The starting design was a 93-residue helical minibinder, modelled against a WYL domain-containing protein from Halobacteria.

Target sequence: MTAASREIVASERVHEQYVLDVQITRYVPDGETEPRYRFDAPEHTDIAFDDPEMATLYADIYFAVNGFVEAGTGDRGVPPEVMQAGKDTLAAYLVTQTSINWVASFYGAEPTRIERYISWVREKAEEIRTQVEKSN

Starting design: EEEEEEEERRRRIERVIEDLRYYVEEVEKREKLDEEEKIDILLMVALYLLFRQFRRPKPSEEVIKFVREMVKKVMSGEISVEEFVEEFLKYLQ

A model of the two together, with the target as the first chain:
Amino acid sequence: MTAASREIVASERVHEQYVLDVQITRYVPDGETEPRYRFDAPEHTDIAFDDPEMATLYADIYFAVNGFVEAGTGDRGVPPEVMQAGKDTLAAYLVTQTSINWVASFYGAEPTRIERYISWVREKAEEIRTQVEKSN
Amino acid sequence: EEEEEEEERRRRIERVIEDLRYYVEEVEKREKLDEEEKIDILLMVALYLLFRQFRRPKPSEEVIKFVREMVKKVMSGEISVEEFVEEFLKYLQ
């Protein structure tokens, strides 16, 4: 069984489709009533979110740093591509793993500064996705 | 039971040390960042890893200041990552 692509089972729905076979899949886990949102990308390890806004932010970070893999060792918690991209990208990533208020606390800053970092990451992700579309 | 819990704690400490060592190396590879930005990034990663692994609440300003000083010492080579983690755990007591 290859892990080259994510297949959607009958009970799942595409929430957001991006370029390069990246998508966010909405599903309801067995025995639960609330949906979850799985980030799907080639060779990326599974990660899912309760909040669709966090899933979309995670996707934006993925594009902003030109992708990363959290293979079996990905439980270190922070992809090196994110850390190496600078503190604005790192802040956005940590928001997807915690919350905006937690990250603001870590940075010694107001949440509005963290929101500004997030907006910069989203803008860069959009630029990259647009360039991919033009290249095709 | 108690031996298993103690061994699990030891493994988590070793894991944090290994991960922090990795991140110190990774941040040093980033030539475009100045030293202060490298310290900021490693501080955030260290705080995240430590608080995640030991399931602690968000850090106080005093803890952030302490960890920042420890990170500076690690990056300058004054202390090892092992010494940093040991001092952090003592600080939390």

Binder helix 1 lay along a target loop and the helical stretch after it. R15 and D19 formed salt bridges with target D75 and R76, while Y22, Y23, E26 and V27 covered target R76, V78, P80, M83 and Q84. On helix 2, I41, M44, V45 and Y48 met a largely nonpolar surface including target M83, L90, L94 and F106, and D40 paired with target K87. Further along, binder K58, P59 and I64 rested against target W102, S105 and F106. Every structure and binding outcome here was computed, and none was measured.

## Mutant 1: E26K+E37D+Y48K

E26 had touched target P80 and M83 and hydrogen-bonded to Q84, E37 had grazed G86 and K87, and Y48 had nestled among G77, V78, L94, Q97 and T98. The substitutions were predicted to weaken affinity greatly. No reliable bound structure emerged. Putting a charged lysine in the aromatic ring's partly nonpolar site may have been costly, but its effect was not isolated.

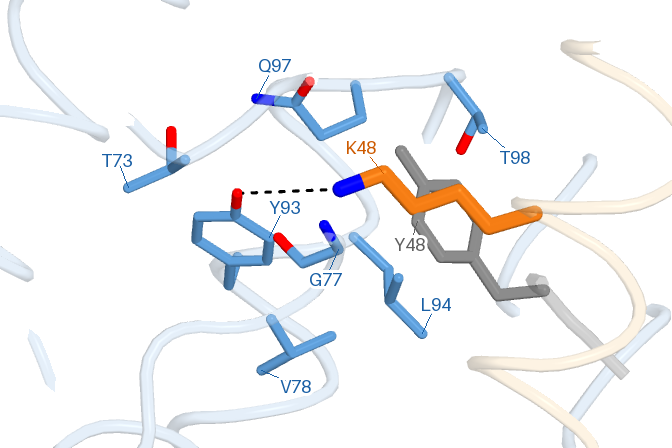
Y48K near target V78, L94, Q97 and T98, with the old side chain gray, the new one orange and target residues blue. In every panel, a dashed line is a polar contact in that particular model; only those that persist from model to model count as bonds in the text.

## Mutant 2: Y23F+L49I

Y23 had lain against target R76, V78 and M83 and hydrogen-bonded to the V78 backbone, while L49 had only brushed R76. Predicted affinity trailed far behind that of the working design, still the starting sequence. The binder could not be placed with confidence. Phenylalanine lacks the hydroxyl that probably made the backbone bond, though the changed shape at 49 could also have mattered.

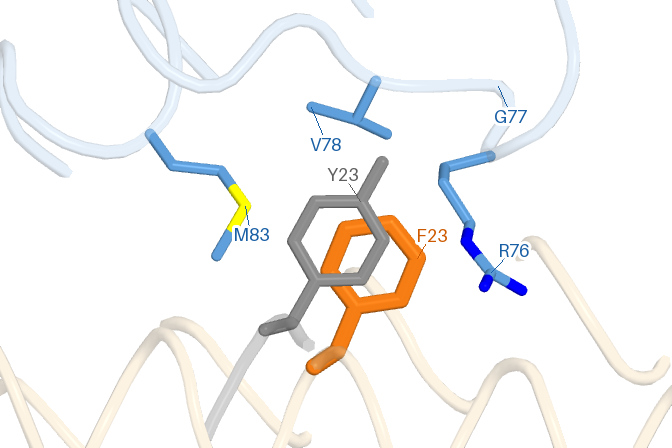
Y23F beside target R76, V78 and M83.

## Mutant 3: D19H

D19 had sat against target R76 in a salt bridge. In short, the prediction was worse binding. H19 merely grazed target D75, and binder R52 lost its hydrogen bond to the D75 backbone. Histidine offers arginine no negative charge, which probably loosened the hold on this loop.

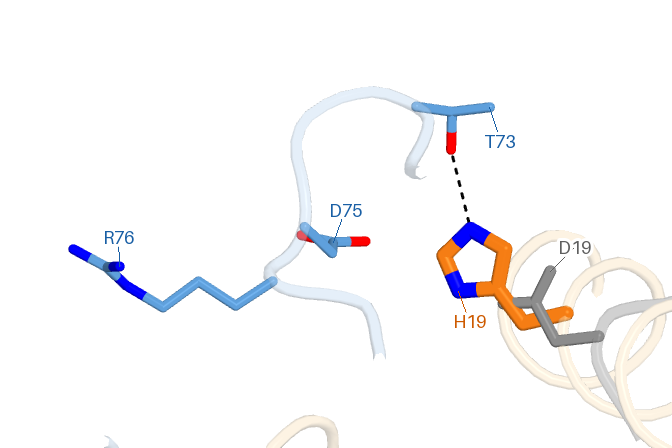
D19H with target D75 and R76.

## Mutant 4: R15L+R56H

R15 had formed a salt bridge with target D75, and loop residue R56 had made no lasting target contact. With both substitutions, the modelled result was a loss of binding. L15 made no consistent contact, and H56 just reached target W102. Binder E26 also left target P80, and R52 lost its bond to the D75 backbone. The missing charge pair was a plausible cause, though untested alone.

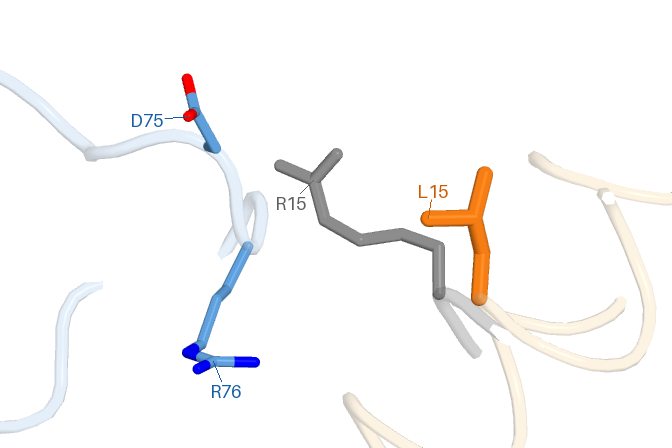
R15L near target D75 and R76.

## Mutant 5: V45D+R52Y+R56K

V45 had rested on target M83 and L90, R52 had hydrogen-bonded to the backbone of D75 and R76, and R56 had no regular partner. The predicted binding outlook was strongly negative. The complex was too uncertain to read contacts from. Burying aspartate against nonpolar side chains is generally costly, and tyrosine cannot reproduce arginine's hydrogen bonding, so either could have contributed.

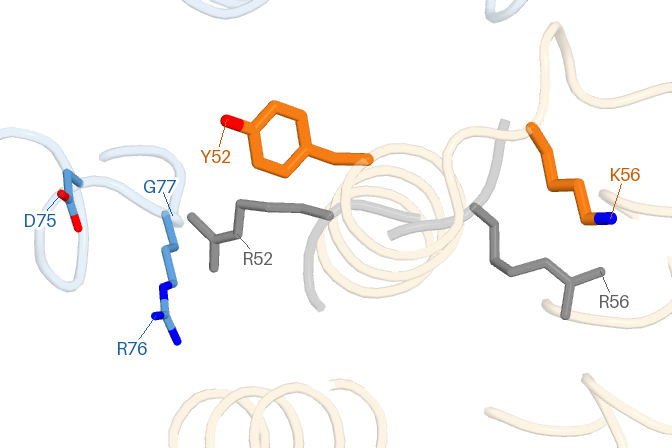
R52Y and R56K, with target D75, R76 and G77.

## Mutant 6: Y48M+L49F

These neighbours on helix 2 had different roles, with Y48 set between target V78 and the L94 to T98 stretch, and L49 in glancing contact with R76. The pair was predicted to weaken affinity sharply. No dependable pose was found. Methionine is nonpolar but lacks tyrosine's flat ring and hydroxyl, so it may have filled the site poorly.

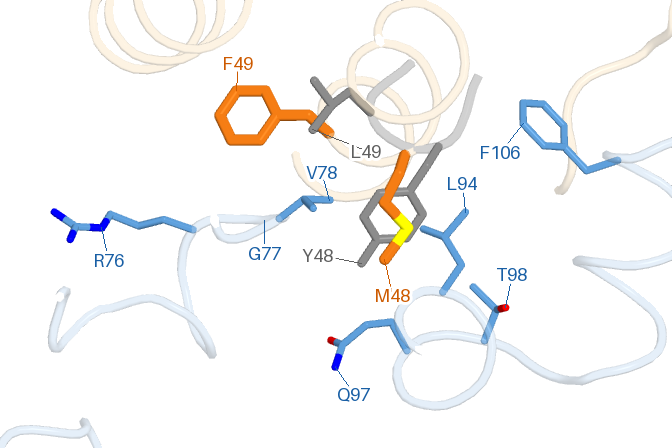
Y48M and L49F among target R76, V78, L94, Q97 and T98.

## Mutant 7: L49F

This mutant replaced only L49, at the fringe of target R76. Its predicted affinity fell below that of the working design. The pose was again uncertain, and leucine's slight contact did not explain why. The drop was smaller than in mutant 6, suggesting that losing Y48 had added a cost of its own.

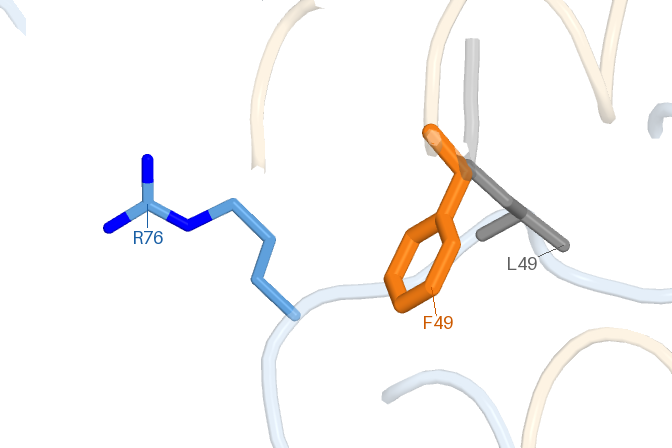
L49F next to target R76.

## Mutant 8: Y22D

Y22, on helix 1, had leaned against target R76. The computed verdict was much worse binding. The model gave no trustworthy placement. Although aspartate could in principle pair with arginine, the site seemed to prefer a broad ring, and aspartate also tends to destabilize the middle of a helix.

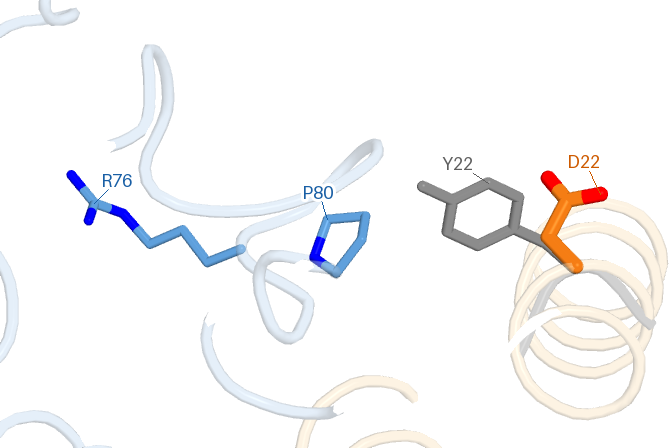
Y22D near target R76 and P80.

## Mutant 9: I41V+L47V

On helix 2, I41 had contacted target M83, G86 and K87, and L47 had skimmed F106. Taking on both valines brought a large predicted improvement in binding, and this became the working design.

V41 kept the old contacts and added target L90, while V47 settled against W102 and F106. Binder E37 gained a hydrogen bond to the K87 backbone, and P59 reached W102. Smaller nonpolar side chains may have let the helix sit closer, although neither substitution could be credited separately.

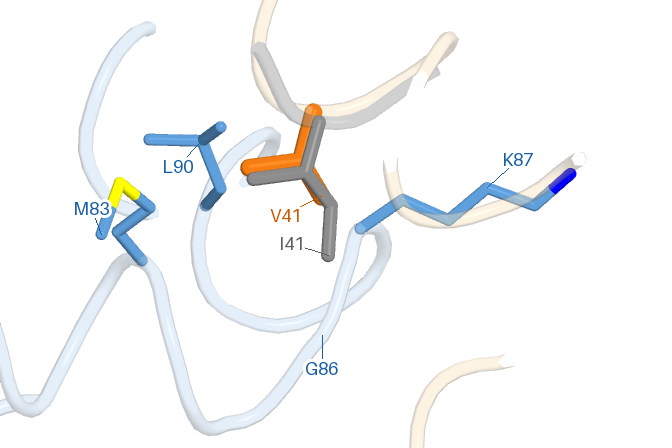
I41V against target M83, G86, K87 and L90.

## Mutant 10: I64V

I64, on helix 3, had rested against target F106. The predicted outlook for binding was positive, and the substitution was carried forward. V64 still met F106. In the preceding binder loop, the backbones of P57 and P59 gained hydrogen bonds to target W102 and S105 respectively, though binder F51 lost touch with W102. Removing a methyl group probably gave that loop room to settle.

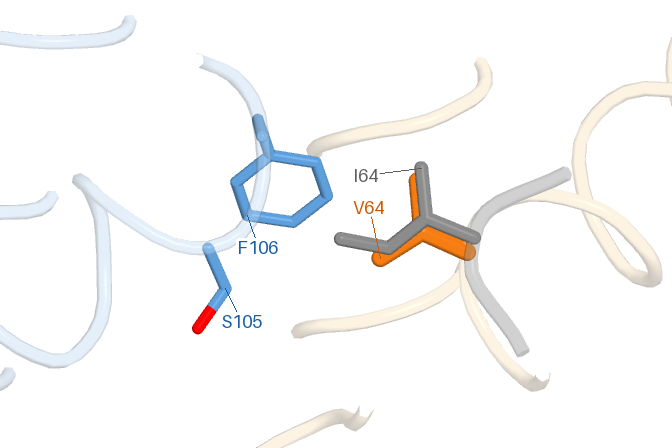
I64V beside target S105 and F106.

## Mutant 11: K58P

Loop residue K58 had lain against target W102. Proline here was predicted to weaken affinity severely. P58 touched both W102 and S105, but binder P59 no longer rested against S105, and R30 exchanged its bond to the target Q84 backbone for one to the side chain. These shifts hardly explained so large a loss. Consecutive prolines may have constrained the loop unfavourably.

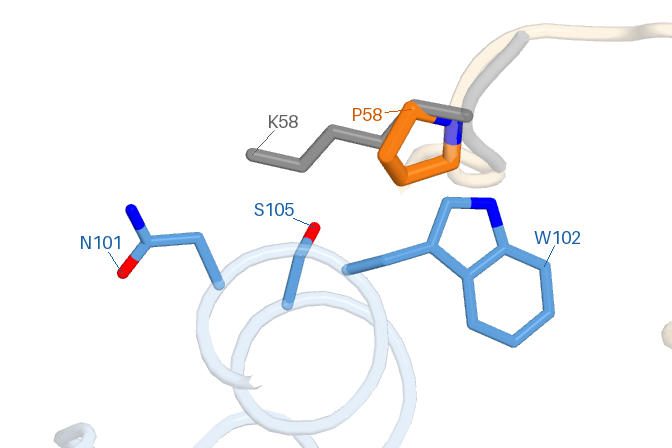
K58P with target N101, W102 and S105.

## Mutant 12: E37A+P59I

E37 had touched target K87 and hydrogen-bonded to its backbone, while P59 had contacted W102 and S105, bonding to S105 through its own backbone. The mutant's computed affinity lay far below the working design's.

A37 lost regular contact, and I59 met target W102 and F106 without the S105 bond. Binder F51 regained W102, but P57 and K58 lost their interactions with it, and D40 lost its salt bridge to K87. Both regions appeared to loosen, so neither substitution could be singled out.

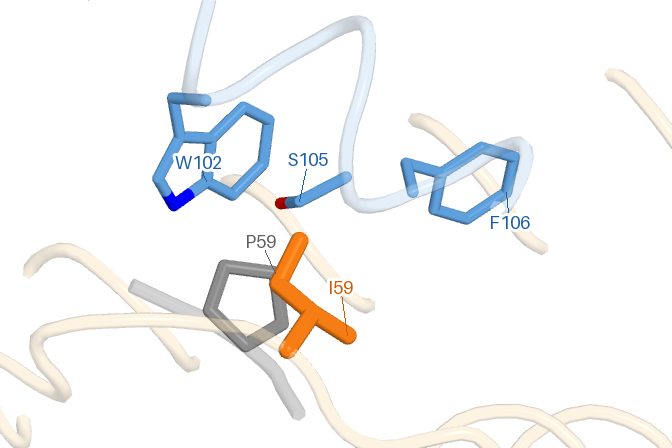
P59I near target W102, S105 and F106.

## Mutant 13: Y22I+V64Y

Y22 had flanked target R76, and V64 had abutted F106. The prediction came down to far worse binding. No credible pose resulted. Tyrosine may have crowded a position where valine had outperformed isoleucine, but the ring at 22 was lost too, a change that had also gone badly in mutant 8.

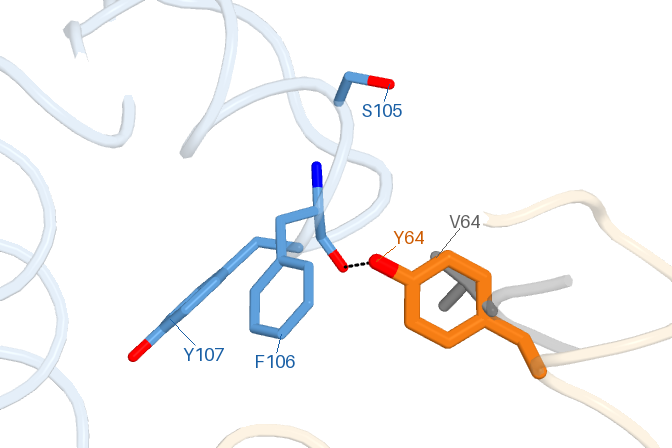
V64Y beside target S105, F106 and Y107.

## Mutant 14: E26R+E37V+P57V

E26 had touched target P80 and M83 and bonded to Q84 through both side chain and backbone. E37 had bonded to the target K87 backbone, and P57's backbone to W102. Making all three substitutions led to a large modelled loss of binding. The binder's position was unresolved. As in mutant 1, a positive charge at 26 came with replacement of E37, leaving their effects entangled with each other and with the third change.

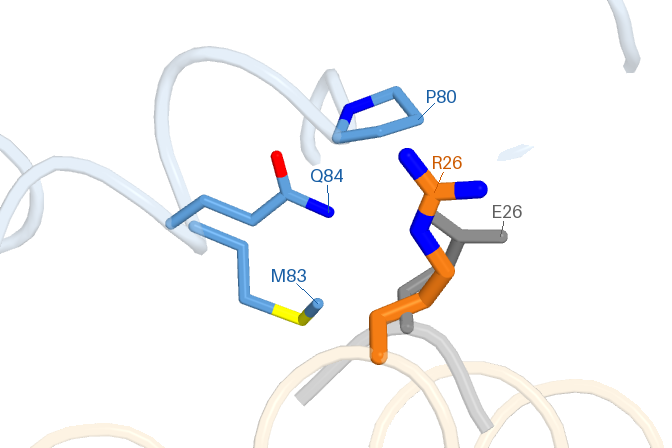
E26R near target P80, M83 and Q84.

## Mutant 15: R30S+R52N

Both arginines had hydrogen-bonded to target backbone, R30 at Q84 and R52 at D75 and R76. The predicted outlook for the pair was negative. S30 scarcely reached Q84, and N52 held no consistent contact. Binder E26 also lost target M83, and E37 let go of K87. The shorter side chains probably could not span the distance to the backbone carbonyls.

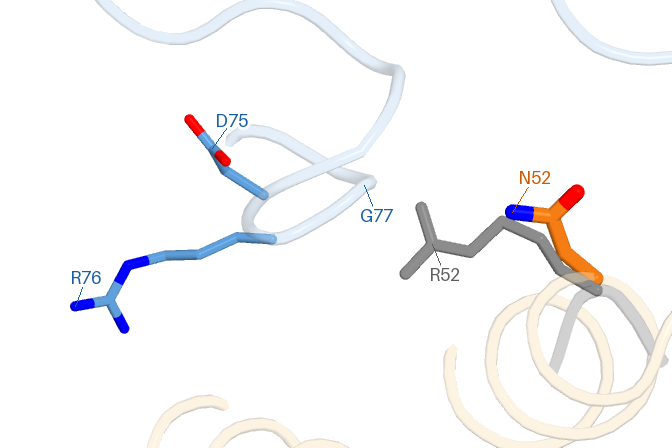
R52N with target D75, R76 and G77.

## Mutant 16: E26V+D40E+E86L

E26 had engaged target P80, M83 and Q84, and D40 had formed a salt bridge with K87. Binder E86, on helix 4, had no stable target contact. Together the substitutions were predicted to improve affinity, and all three entered the working design.

V26 fitted against target P80, M83 and Q84, keeping its backbone bond to Q84. Neither E40 nor binder L86 held a contact, while L42 gained target M83 and V45 gained V78. A compact nonpolar residue may suit the proline and methionine surface well enough to offset the lost salt bridge, but E26V was not tested alone.

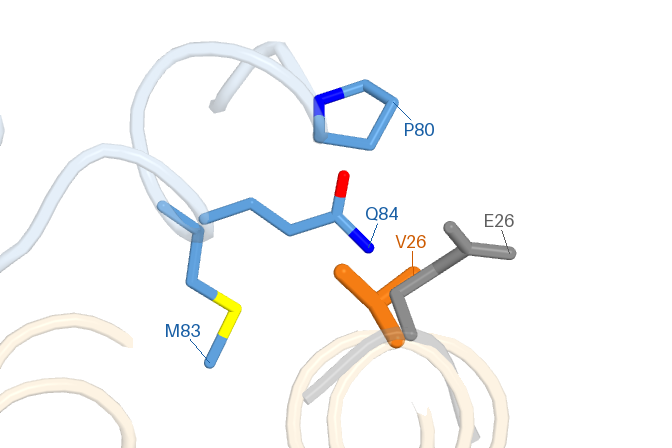
E26V against target P80, M83 and Q84.

## Mutant 17: M44Q

M44 had stretched from helix 2 across target K87, L90, A91, L94 and F106. With glutamine, predicted affinity fell short of the working design's.

Q44 kept L90 and F106 and hydrogen-bonded to target Y107, but lost the rest. Binder E40 and F51 picked up target K87 and W102 respectively, while P59 lost its bond to S105 and E37 came near the like-charged target D88. The new hydrogen bond apparently did not repay putting a polar amide in a greasy site.

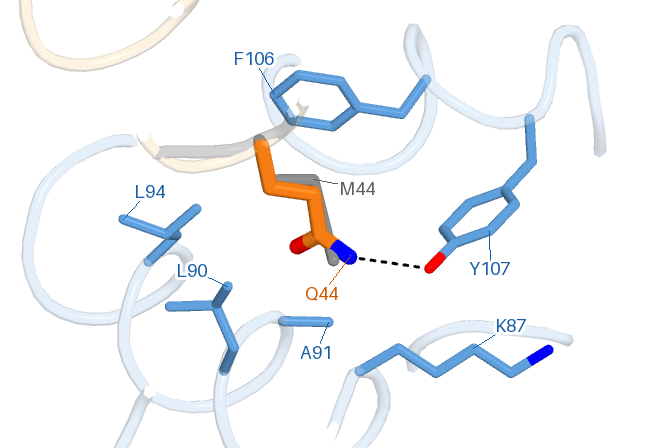
M44Q among target K87, L90, A91, L94, F106 and Y107.

## Mutant 18: L42A+L49E

L42 had touched target M83, and L49 had remained at the edge of R76. Overall, much worse binding was predicted.

A42 lost its contact, while E49 lay against target R76 and hydrogen-bonded to the backbone of G77 and V78. Binder L33, M44 and F51 gained target G86, Y107 and W102 respectively. However, Y23 lost both its contact and its backbone bond with V78, and D19 no longer lay against R76. Glutamate may have competed with Y23 for the loop, though trimming L42 could also have contributed.

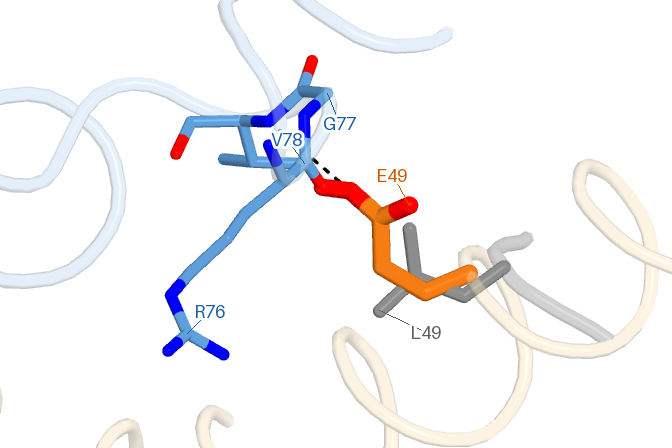
L49E with target R76, G77 and V78.

## The best design and what the target favours

The best design was mutant 16, carrying E26V+D40E+I41V+L47V+I64V+E86L. Its modelled interface was confident, and its predicted binding was far better than the start's.

Final design: EEEEEEEERRRRIERVIEDLRYYVEVVEKREKLDEEEKIEVLLMVAVYLLFRQFRRPKPSEEVVKFVREMVKKVMSGEISVEEFVLEFLKYLQ

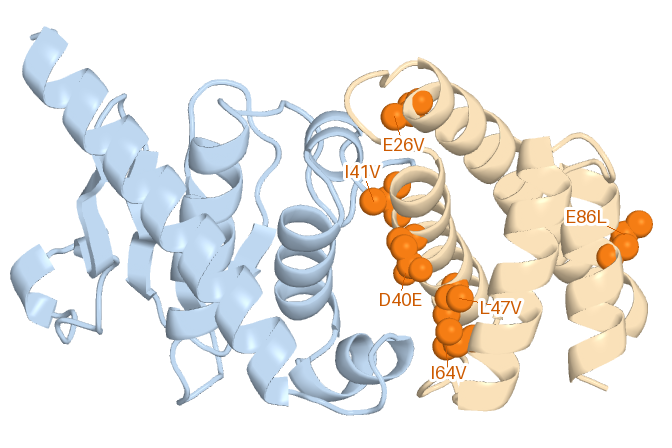
The final complex, with the target pale blue, the binder pale orange and side chains that differ from the start as orange spheres.

The predictions favoured a close-fitting nonpolar centre on helix 2. Binder V41, L42, M44, V45 and V47 covered target M83, L90, L94, W102 and F106, with Y48 reaching from V78 to T98. Valine was preferred at 64 and, as a pair, at 41 and 47. It also suited 26, within a combined change. Methionine outperformed glutamine at 44.

Around target D75 to V78, the predictions favoured an acid at binder 19 and tyrosine at 22. Evidence from combined substitutions also supported keeping R15, Y23 and Y48, the long arginines at 30 and 52, and E37 beside target K87. Against target W102 and S105, the favoured binder loop remained P57, K58 and P59.

The changes to avoid were proline at 58 and, less certainly, charge at 45 or 48, a basic residue at 26 and a bulky ring at 64. Every mutant that replaced L49 also fared worse, despite its slight contact. New hydrogen bonds did not rescue mutants that gave up established nonpolar contacts.